# Nanobody design against a Sphingomonas DUF6894 domain-containing protein

Target, the Sphingomonas DUF6894 domain-containing protein: MSIFYFNLSDHTVDPDDEGTELQSVAEARAQAIMFAGNYLGDNPDLLDEGATFKVQVTDADRKPLFSVVITIDEAGPI

Starting nanobody, numbered sequentially along the chain: QVQLVESGGGLVQAGGSLRLSCAASGRTSVLKVMGWFRQAPGKERESVAAISLIFDITHYADSVKGRFTISRDNSKNTVYLQMNSLKPEDTAVYYCAASKLPYGRREEDFDYWGQGTQVTVSS

The two are predicted to dock like this:
């Protein structure tokens, strides 16, 4: 079991001093993916005007492990 | 350990409103999500609404979207369910639930449960 911290584009409202106890980085990755997918599904306009959606996951020392990043890559000009 | 206590249920006429409250006590710092489930007679328990305590992000079942609002009071570890435009179909026992997982949506994701509060909507 290890502690992981989840950050959403610096939009954390409450301090999460305890973090989340999970068995592996793979489990943390699954949690981040499920969160990102469902949140965007409920709020598709979050990526309007080239915005980026990012969920960062860190280890117990707050060291970045990975991020789930979703953006719309617009096709080229006319 | 975490304890959840619901309040605010009752009898209301169709088209009316109720506000449910759920107070969390104990080791609440481990909680990442709080939400509401409901179970009508003869039906399976279903998710109604949930809120991320870390990000203040909400989710609603399609059947309640636009009528119900989940919110919270950071200083008291309390979540609310404002239920407007109530229908007879909303009649159920409403359960507060809490999860230690950052994504908590399905019943099995929730670690702590309240005893439930009855909401009855008469026609």
């Amino acid at each position: 079991m290890s502690i992981f911290y989840f950050n959403l584009s610096d939009h954390t409202v409450d301090p999460d001093d305890e973090g989340t106890e999970l068995q592996s980085v793979a489990e943390a990755r699954a949690q981040a993916i499920m969160f990102a997918g469902n949140y965007l599904g409920d709020n598709p306009d979050l990526l309007d005007e080239g915005a980026t959606f990012k969920v960062q996951v860190t280890d117990a020392d707050r060291k970045p492990l990975f991020s789930v990043v979703i953006t719309i890559d617009e096709a080229g000009p006319i | 350990q975490v304890q959840l206590v619901e309040s605010g249920g009752g009898l209301v006429q169709a088209g009316g409103s109720l506000r449910l409250s759920c107070a969390a006590s104990g080791r609440t710092s481990v909680l990442k999500v709080m939400g509401w489930f409901r179970q009508a007679p003869g039906k399976e328990r279903e998710s109604v609404a949930a809120i991320s305590l870390i990000f203040d992000i909400t989710h609603y079942a399609d059947s309640v979207k636009g009528r119900f609002t989940i919110s919270r009071d950071n200083s008291k570890n309390t979540v609310y369910l404002q239920m407007n435009s109530l229908k007879p179909e909303d009649t159920a026992v409403y359960y507060c639930a809490a999860s230690k997982l950052p994504y908590g949506r399905r019943e099995e994701d929730f670690d702590y449960w309240g005893q439930g509060t009855q909401v009855t909507v008469s026609s």

Every structure and binding effect described here was computed rather than measured.

## CDR2 and the target's acidic loop

The first candidate, L53K+F55H in CDR2, was predicted to improve binding. Binder L53 had only grazed target D14, whereas K53 lay against E18. F55 had rested on target L8 and F35. In a shifted pose, H55 kept L8, met the D14–D16 loop and hydrogen-bonded to D14 and the F6 backbone. Polar side chains plausibly suited this acidic patch, though neither substitution was isolated. The pair became the running best.

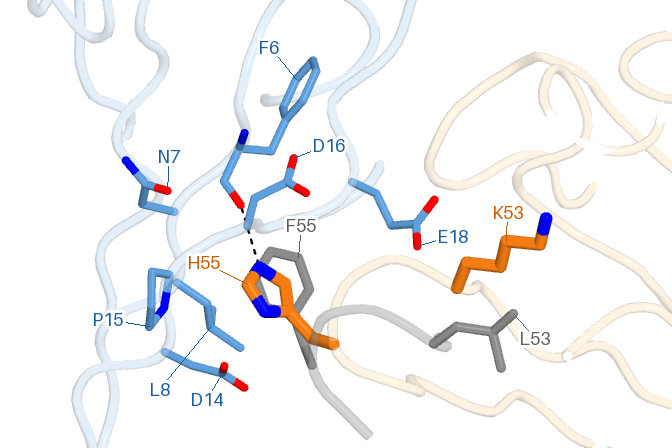
F55H and L53K near target F6, L8, D14 and E18, with old side chains gray, new ones orange and target residues blue. Dashes in these pictures mark polar contacts in a single prediction; the description keeps to bonds found in a majority of the models.

Where I54Y+H59Y+Y103E was introduced, predicted affinity fell steeply, and no reliable pose emerged. In CDR2, I54 had lain against target D16 and E18, and H59 had hydrogen-bonded to D42. In CDR3, Y103 had contacted target F6 and F35, a greasy surface likely to suit glutamate poorly. The substitutions could not be judged separately, and the set was dropped.

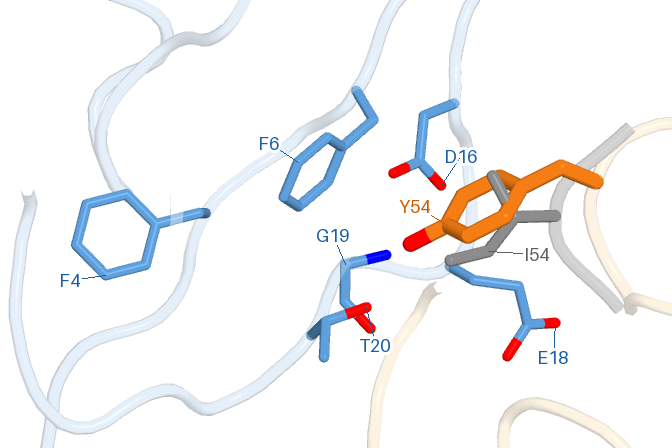
I54Y laid onto the earlier pose, near target F6, D16 and E18.

## Between the target's strands and helix

S99T+L101W+P102F, all in CDR3, likely favored complex formation. Binder L101 had touched only target Q31, while W101 covered A30, Q31 and M34 on the helix. F102 kept the proline's contacts with target F6, T20 and Q31, added F35 and hydrogen-bonded through its backbone to Q31. Position 99 made no lasting contact either way. The pose shifted, and binder K53 gained a salt bridge to target E18. The larger rings probably buried more nonpolar surface, and all three substitutions entered the running best.

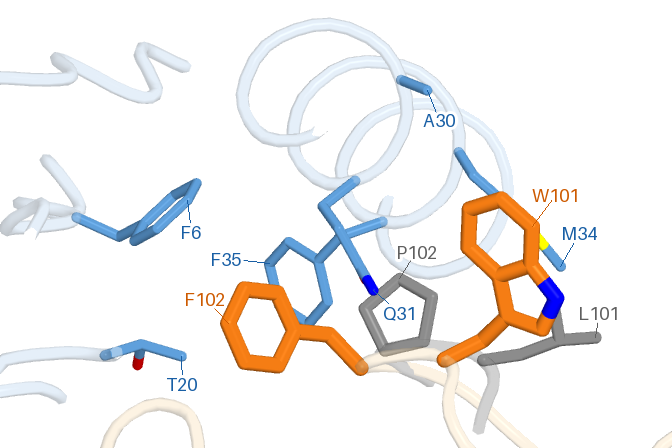
P102F and L101W near target F6, Q31, M34 and F35, with the old binder laid onto the new pose.

Taken on its own, H55R in CDR2 appeared to disfavor binding strongly in the prediction. Arginine formed salt bridges with target D10 and D14, but gave up the histidine's hydrogen bonds to the F6 and D14 backbones and its packing on L8, P15 and D16. The fit of a compact polar ring seemed to matter more here than complementary charge. H55 stayed.

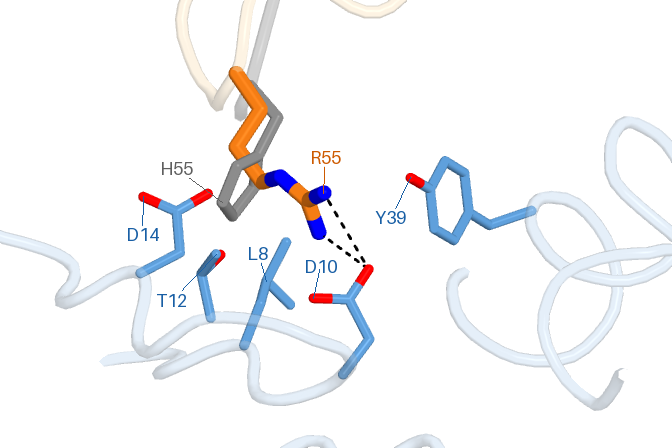
H55R near target L8, D10 and D14, with the old binder laid onto the new pose.

Next came K53N+I54N+R105Q, which was computed to worsen binding greatly and yielded no dependable pose. In CDR2, K53 had paired with target E18, and I54 had nestled against F6 and F35. In CDR3, R105 had paired with target D42. Neutral amides could replace neither the salt bridges nor the hydrophobic side chain, and any of those losses might have been responsible. None was kept.

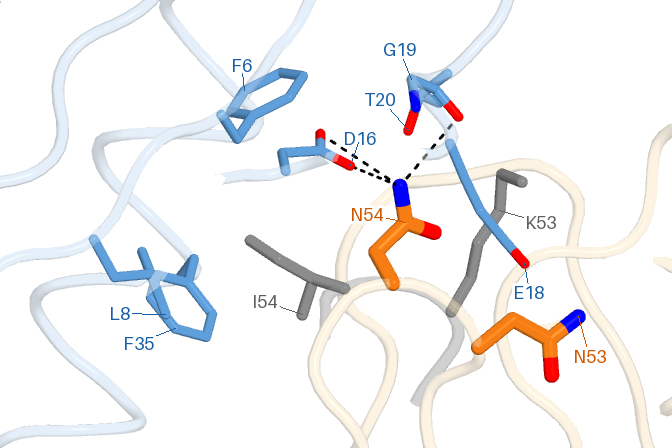
I54N and K53N near target F6, E18, T20 and F35.

With G104T+F110Y in CDR3, modelled affinity climbed. Binder G104 had made no persistent contact, T104 merely brushed target N38, and position 110 had no steady partner with either ring. The neighboring binder Y103 gained a backbone hydrogen bond to target N38. Replacing a flexible glycine may have steadied the loop, but the direct contacts explained little. This candidate became the running best.

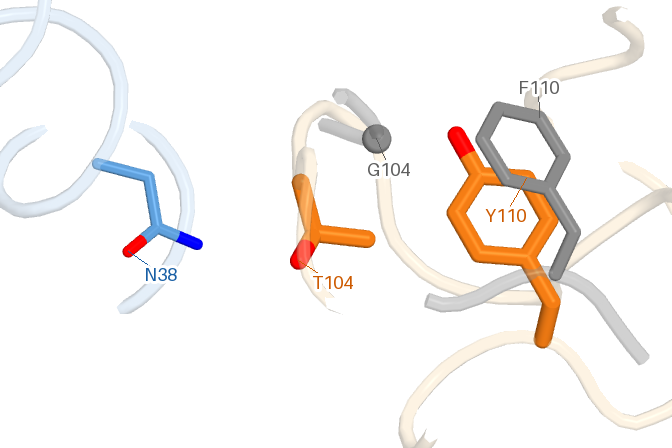
G104T and F110Y, with target N38.

I57F+F102L likely disfavored complex formation. In CDR2, F57 retained the isoleucine's contacts with target F35 and Y39 and added L8. In CDR3, L102 kept target F6, T20 and Q31 but no longer reached F35. Crowding at 57 or poorer filling at 102 could have accounted for the decline, and the pair was set aside.

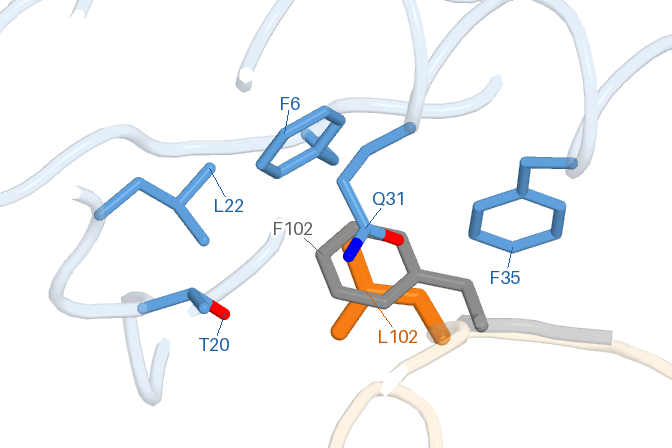
F102L among target F6, T20, Q31 and F35.

## CDR3 along the helix

Taken together, Y103T+R105V appeared to weaken predicted binding severely. Binder Y103 had stretched across target F35, N38, Y39 and D42, hydrogen-bonding to D42 and, through its backbone, to N38. T103 only skimmed M34 and N38. V105 lost the arginine's salt bridge to target D42 and found no stable replacement. Both short side chains seemed unable to reach this end of the helix, and neither was retained.

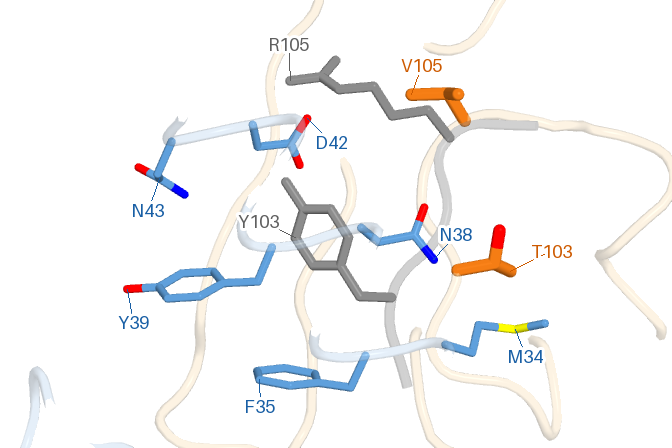
Y103T and R105V near target F35, N38, Y39 and D42.

Another candidate, I57Y+F102L, was expected to worsen binding sharply. Like F57, binder Y57 added target L8 to its contacts with F35 and Y39, while L102 now lost T20 as well as F35. This pair differed from I57F+F102L only by a hydroxyl yet fared worse, suggesting that a polar tip at 57 sat poorly in this hydrophobic patch. The running best was unchanged.

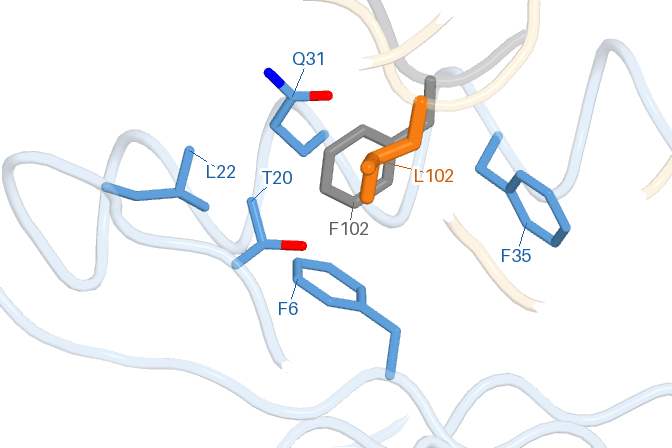
F102L beside target F6, T20, Q31 and F35.

When K100G was made, computed affinity slipped. Binder K100 had hydrogen-bonded to target Q31 through its backbone, whereas G100 only grazed T20. Nearby, binder W101 lost target A30 and M34, and Y103 lost its backbone bond to N38. Because the lysine's own contact had been through the main chain, glycine probably acted by loosening CDR3. K100 remained.

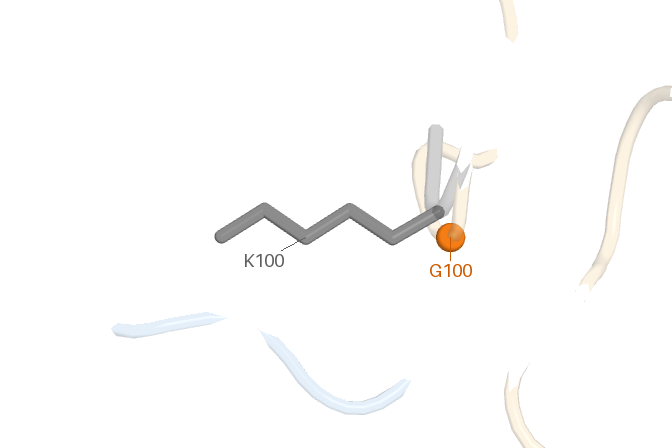
K100G with the old binder laid onto the new pose and no target residue close enough to draw.

Y103V likely hindered complex formation. Valine packed only against target N38, giving up the tyrosine's contacts with F35, Y39 and D42 along with its hydrogen bonds. Binder F102 also lost target F6. Hydrophobicity alone seemed insufficient without the ring's reach and hydroxyl, so Y103 was kept.

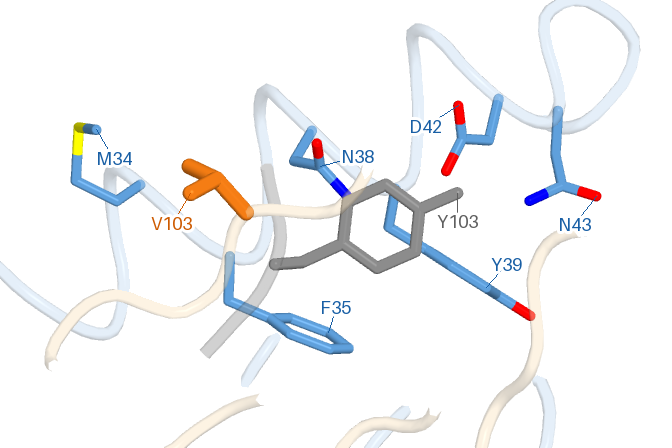
Y103V near target F35, N38, Y39 and D42.

## CDR1 and the aromatic contacts

By itself, V33A in CDR1 appeared to favor binding in the model. Neither valine nor alanine at this binder position touched the target consistently, and the only contact change was that binder F102 lost target F35. The contacts did not explain the gain, although they suggested that this particular F102 contact was dispensable. A33 joined the running best.

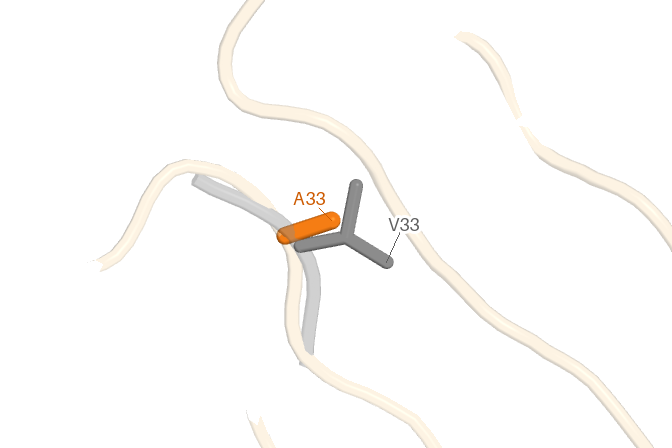
V33A, with no target residue close enough to draw.

I57L+W101Y was predicted to worsen binding. In CDR2, L57 touched target F35 and Y39 just as isoleucine had. In CDR3, Y101 held M34 but lost the tryptophan's contacts with target A30 and Q31, and binder F102 lost its backbone bond to Q31. The contacts pointed toward the smaller ring at 101, though a cost from leucine could not be excluded. Both were discarded.

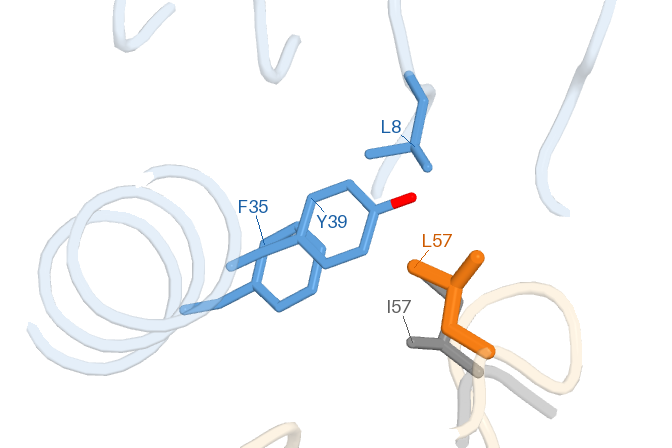
I57L near target L8, F35 and Y39.

Where Y103R was made, expected affinity plunged, and the complex had no trustworthy pose. Arginine might in principle have paired with target D42, but the binder's tyrosine had also covered F35, N38 and Y39. A flexible, charged chain was presumably a poor substitute on that partly aromatic surface. The substitution was not adopted.

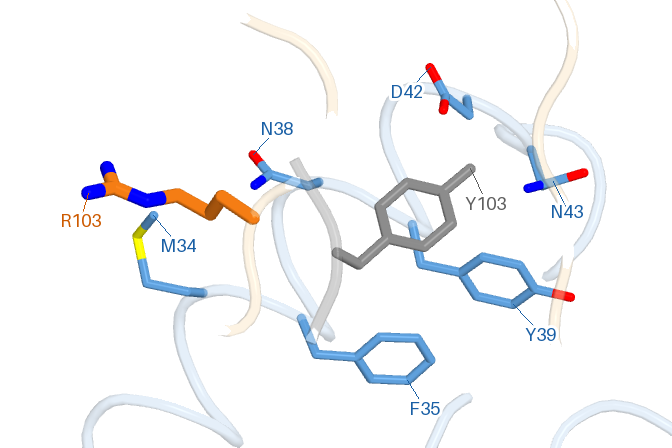
Y103R laid onto the earlier pose, near target F35, Y39 and D42.

K32Y+I54Y+F102N likely disfavored complex formation heavily, with no credible pose found. Binder K32 in CDR1 had rested on target T20, I54 on F6 and F35, and F102 on F6, T20 and Q31. Tyrosine may have crowded position 54, as it may have in the earlier set containing I54Y, while asparagine removed a hydrophobic ring at 102. The causes could not be separated, and the running best stood.

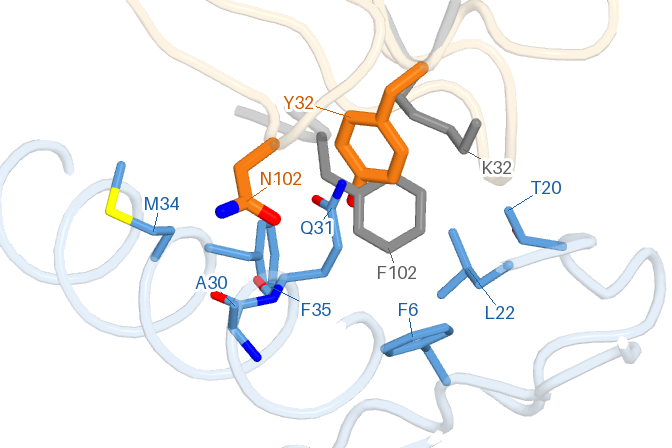
F102N and K32Y laid onto the earlier pose, near target F6, T20 and Q31.

Tested alone, Y103S appeared very unfavorable for predicted binding and left the pose unresolved. Serine kept a hydroxyl but lacked the ring that had covered target F35 and Y39 and carried that hydroxyl to D42. Together with the other substitutions at binder position 103, this suggested that the whole tyrosine mattered. It stayed in place.

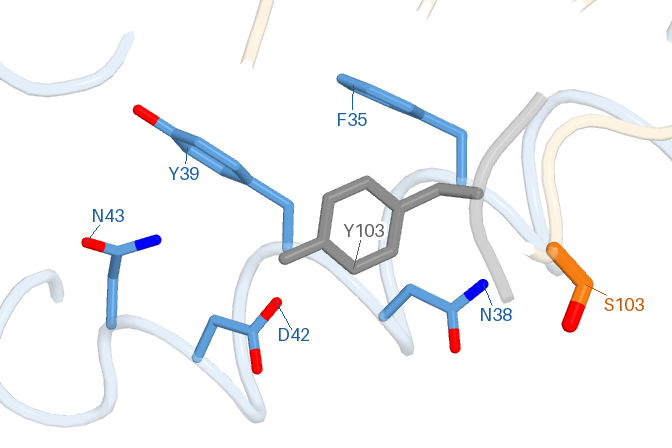
Y103S near target F35, N38, Y39 and D42.

K100H+Y103V was computed to worsen binding substantially. Binder H100 preserved the backbone bond to target Q31. V103 touched target F35 and N38 but lost Y39, D42 and the tyrosine's hydrogen bonds, and binder R105 stopped packing on D42. The drop exceeded that for Y103V alone, but the running best had since acquired A33, so histidine could not be blamed with certainty. The pair was not carried forward.

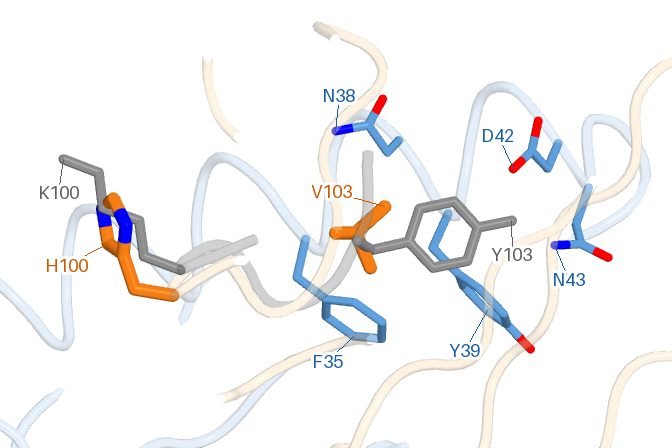
Y103V and K100H, with target F35, N38, Y39 and D42.

## What the target wants

The best design overall carried V33A+L53K+F55H+S99T+L101W+P102F+G104T+F110Y. It was predicted to bind far better than the starting nanobody, with a confidently modelled interface.

Final sequence: QVQLVESGGGLVQAGGSLRLSCAASGRTSVLKAMGWFRQAPGKERESVAAISKIHDITHYADSVKGRFTISRDNSKNTVYLQMNSLKPEDTAVYYCAATKWFYTRREEDYDYWGQGTQVTVSS

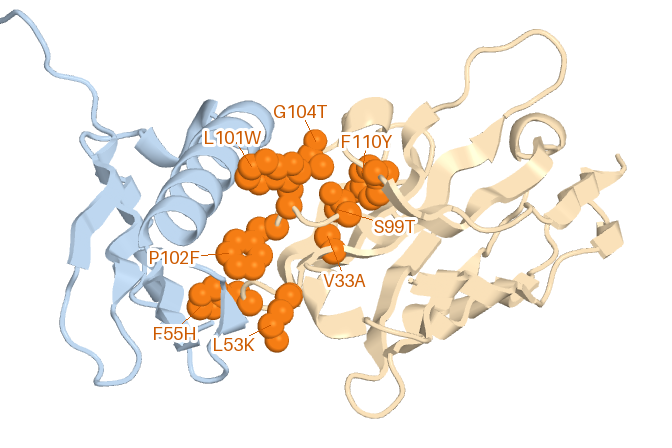
The whole final complex, with the target pale blue, the binder pale orange and side chains that differ from the start as orange spheres.

Along the target's helix, the predictions favored large aromatics in CDR3: W101 over A30, Q31 and M34, F102 bridging Q31 to strand residues F6 and T20, and Y103 across F35, N38, Y39 and D42. Y103 had the firmest support, since valine, serine and arginine each lowered predicted binding alone. Binder K100 supplied a backbone bond to target Q31.

At the acidic edges, the favored design placed binder K53 and framework R72 against target E18, R105 against D42, and a compact H55 hydrogen-bonding to D14 and the F6 backbone. Between those edges, binder I54 and I57 provided aliphatic packing on target F6, F35 and Y39. Most of these preferences came from combined substitutions or unchanged contacts and were less certain. Binder A33 helped without steady contact, for reasons unknown.

The predictions argued against replacing Y103, putting arginine at 55 or putting glycine at 100. More tentatively, they disfavored aromatic or polar replacements at 54 and 57, smaller side chains at 101 and 102, and removing the positive charges at 53 and 105.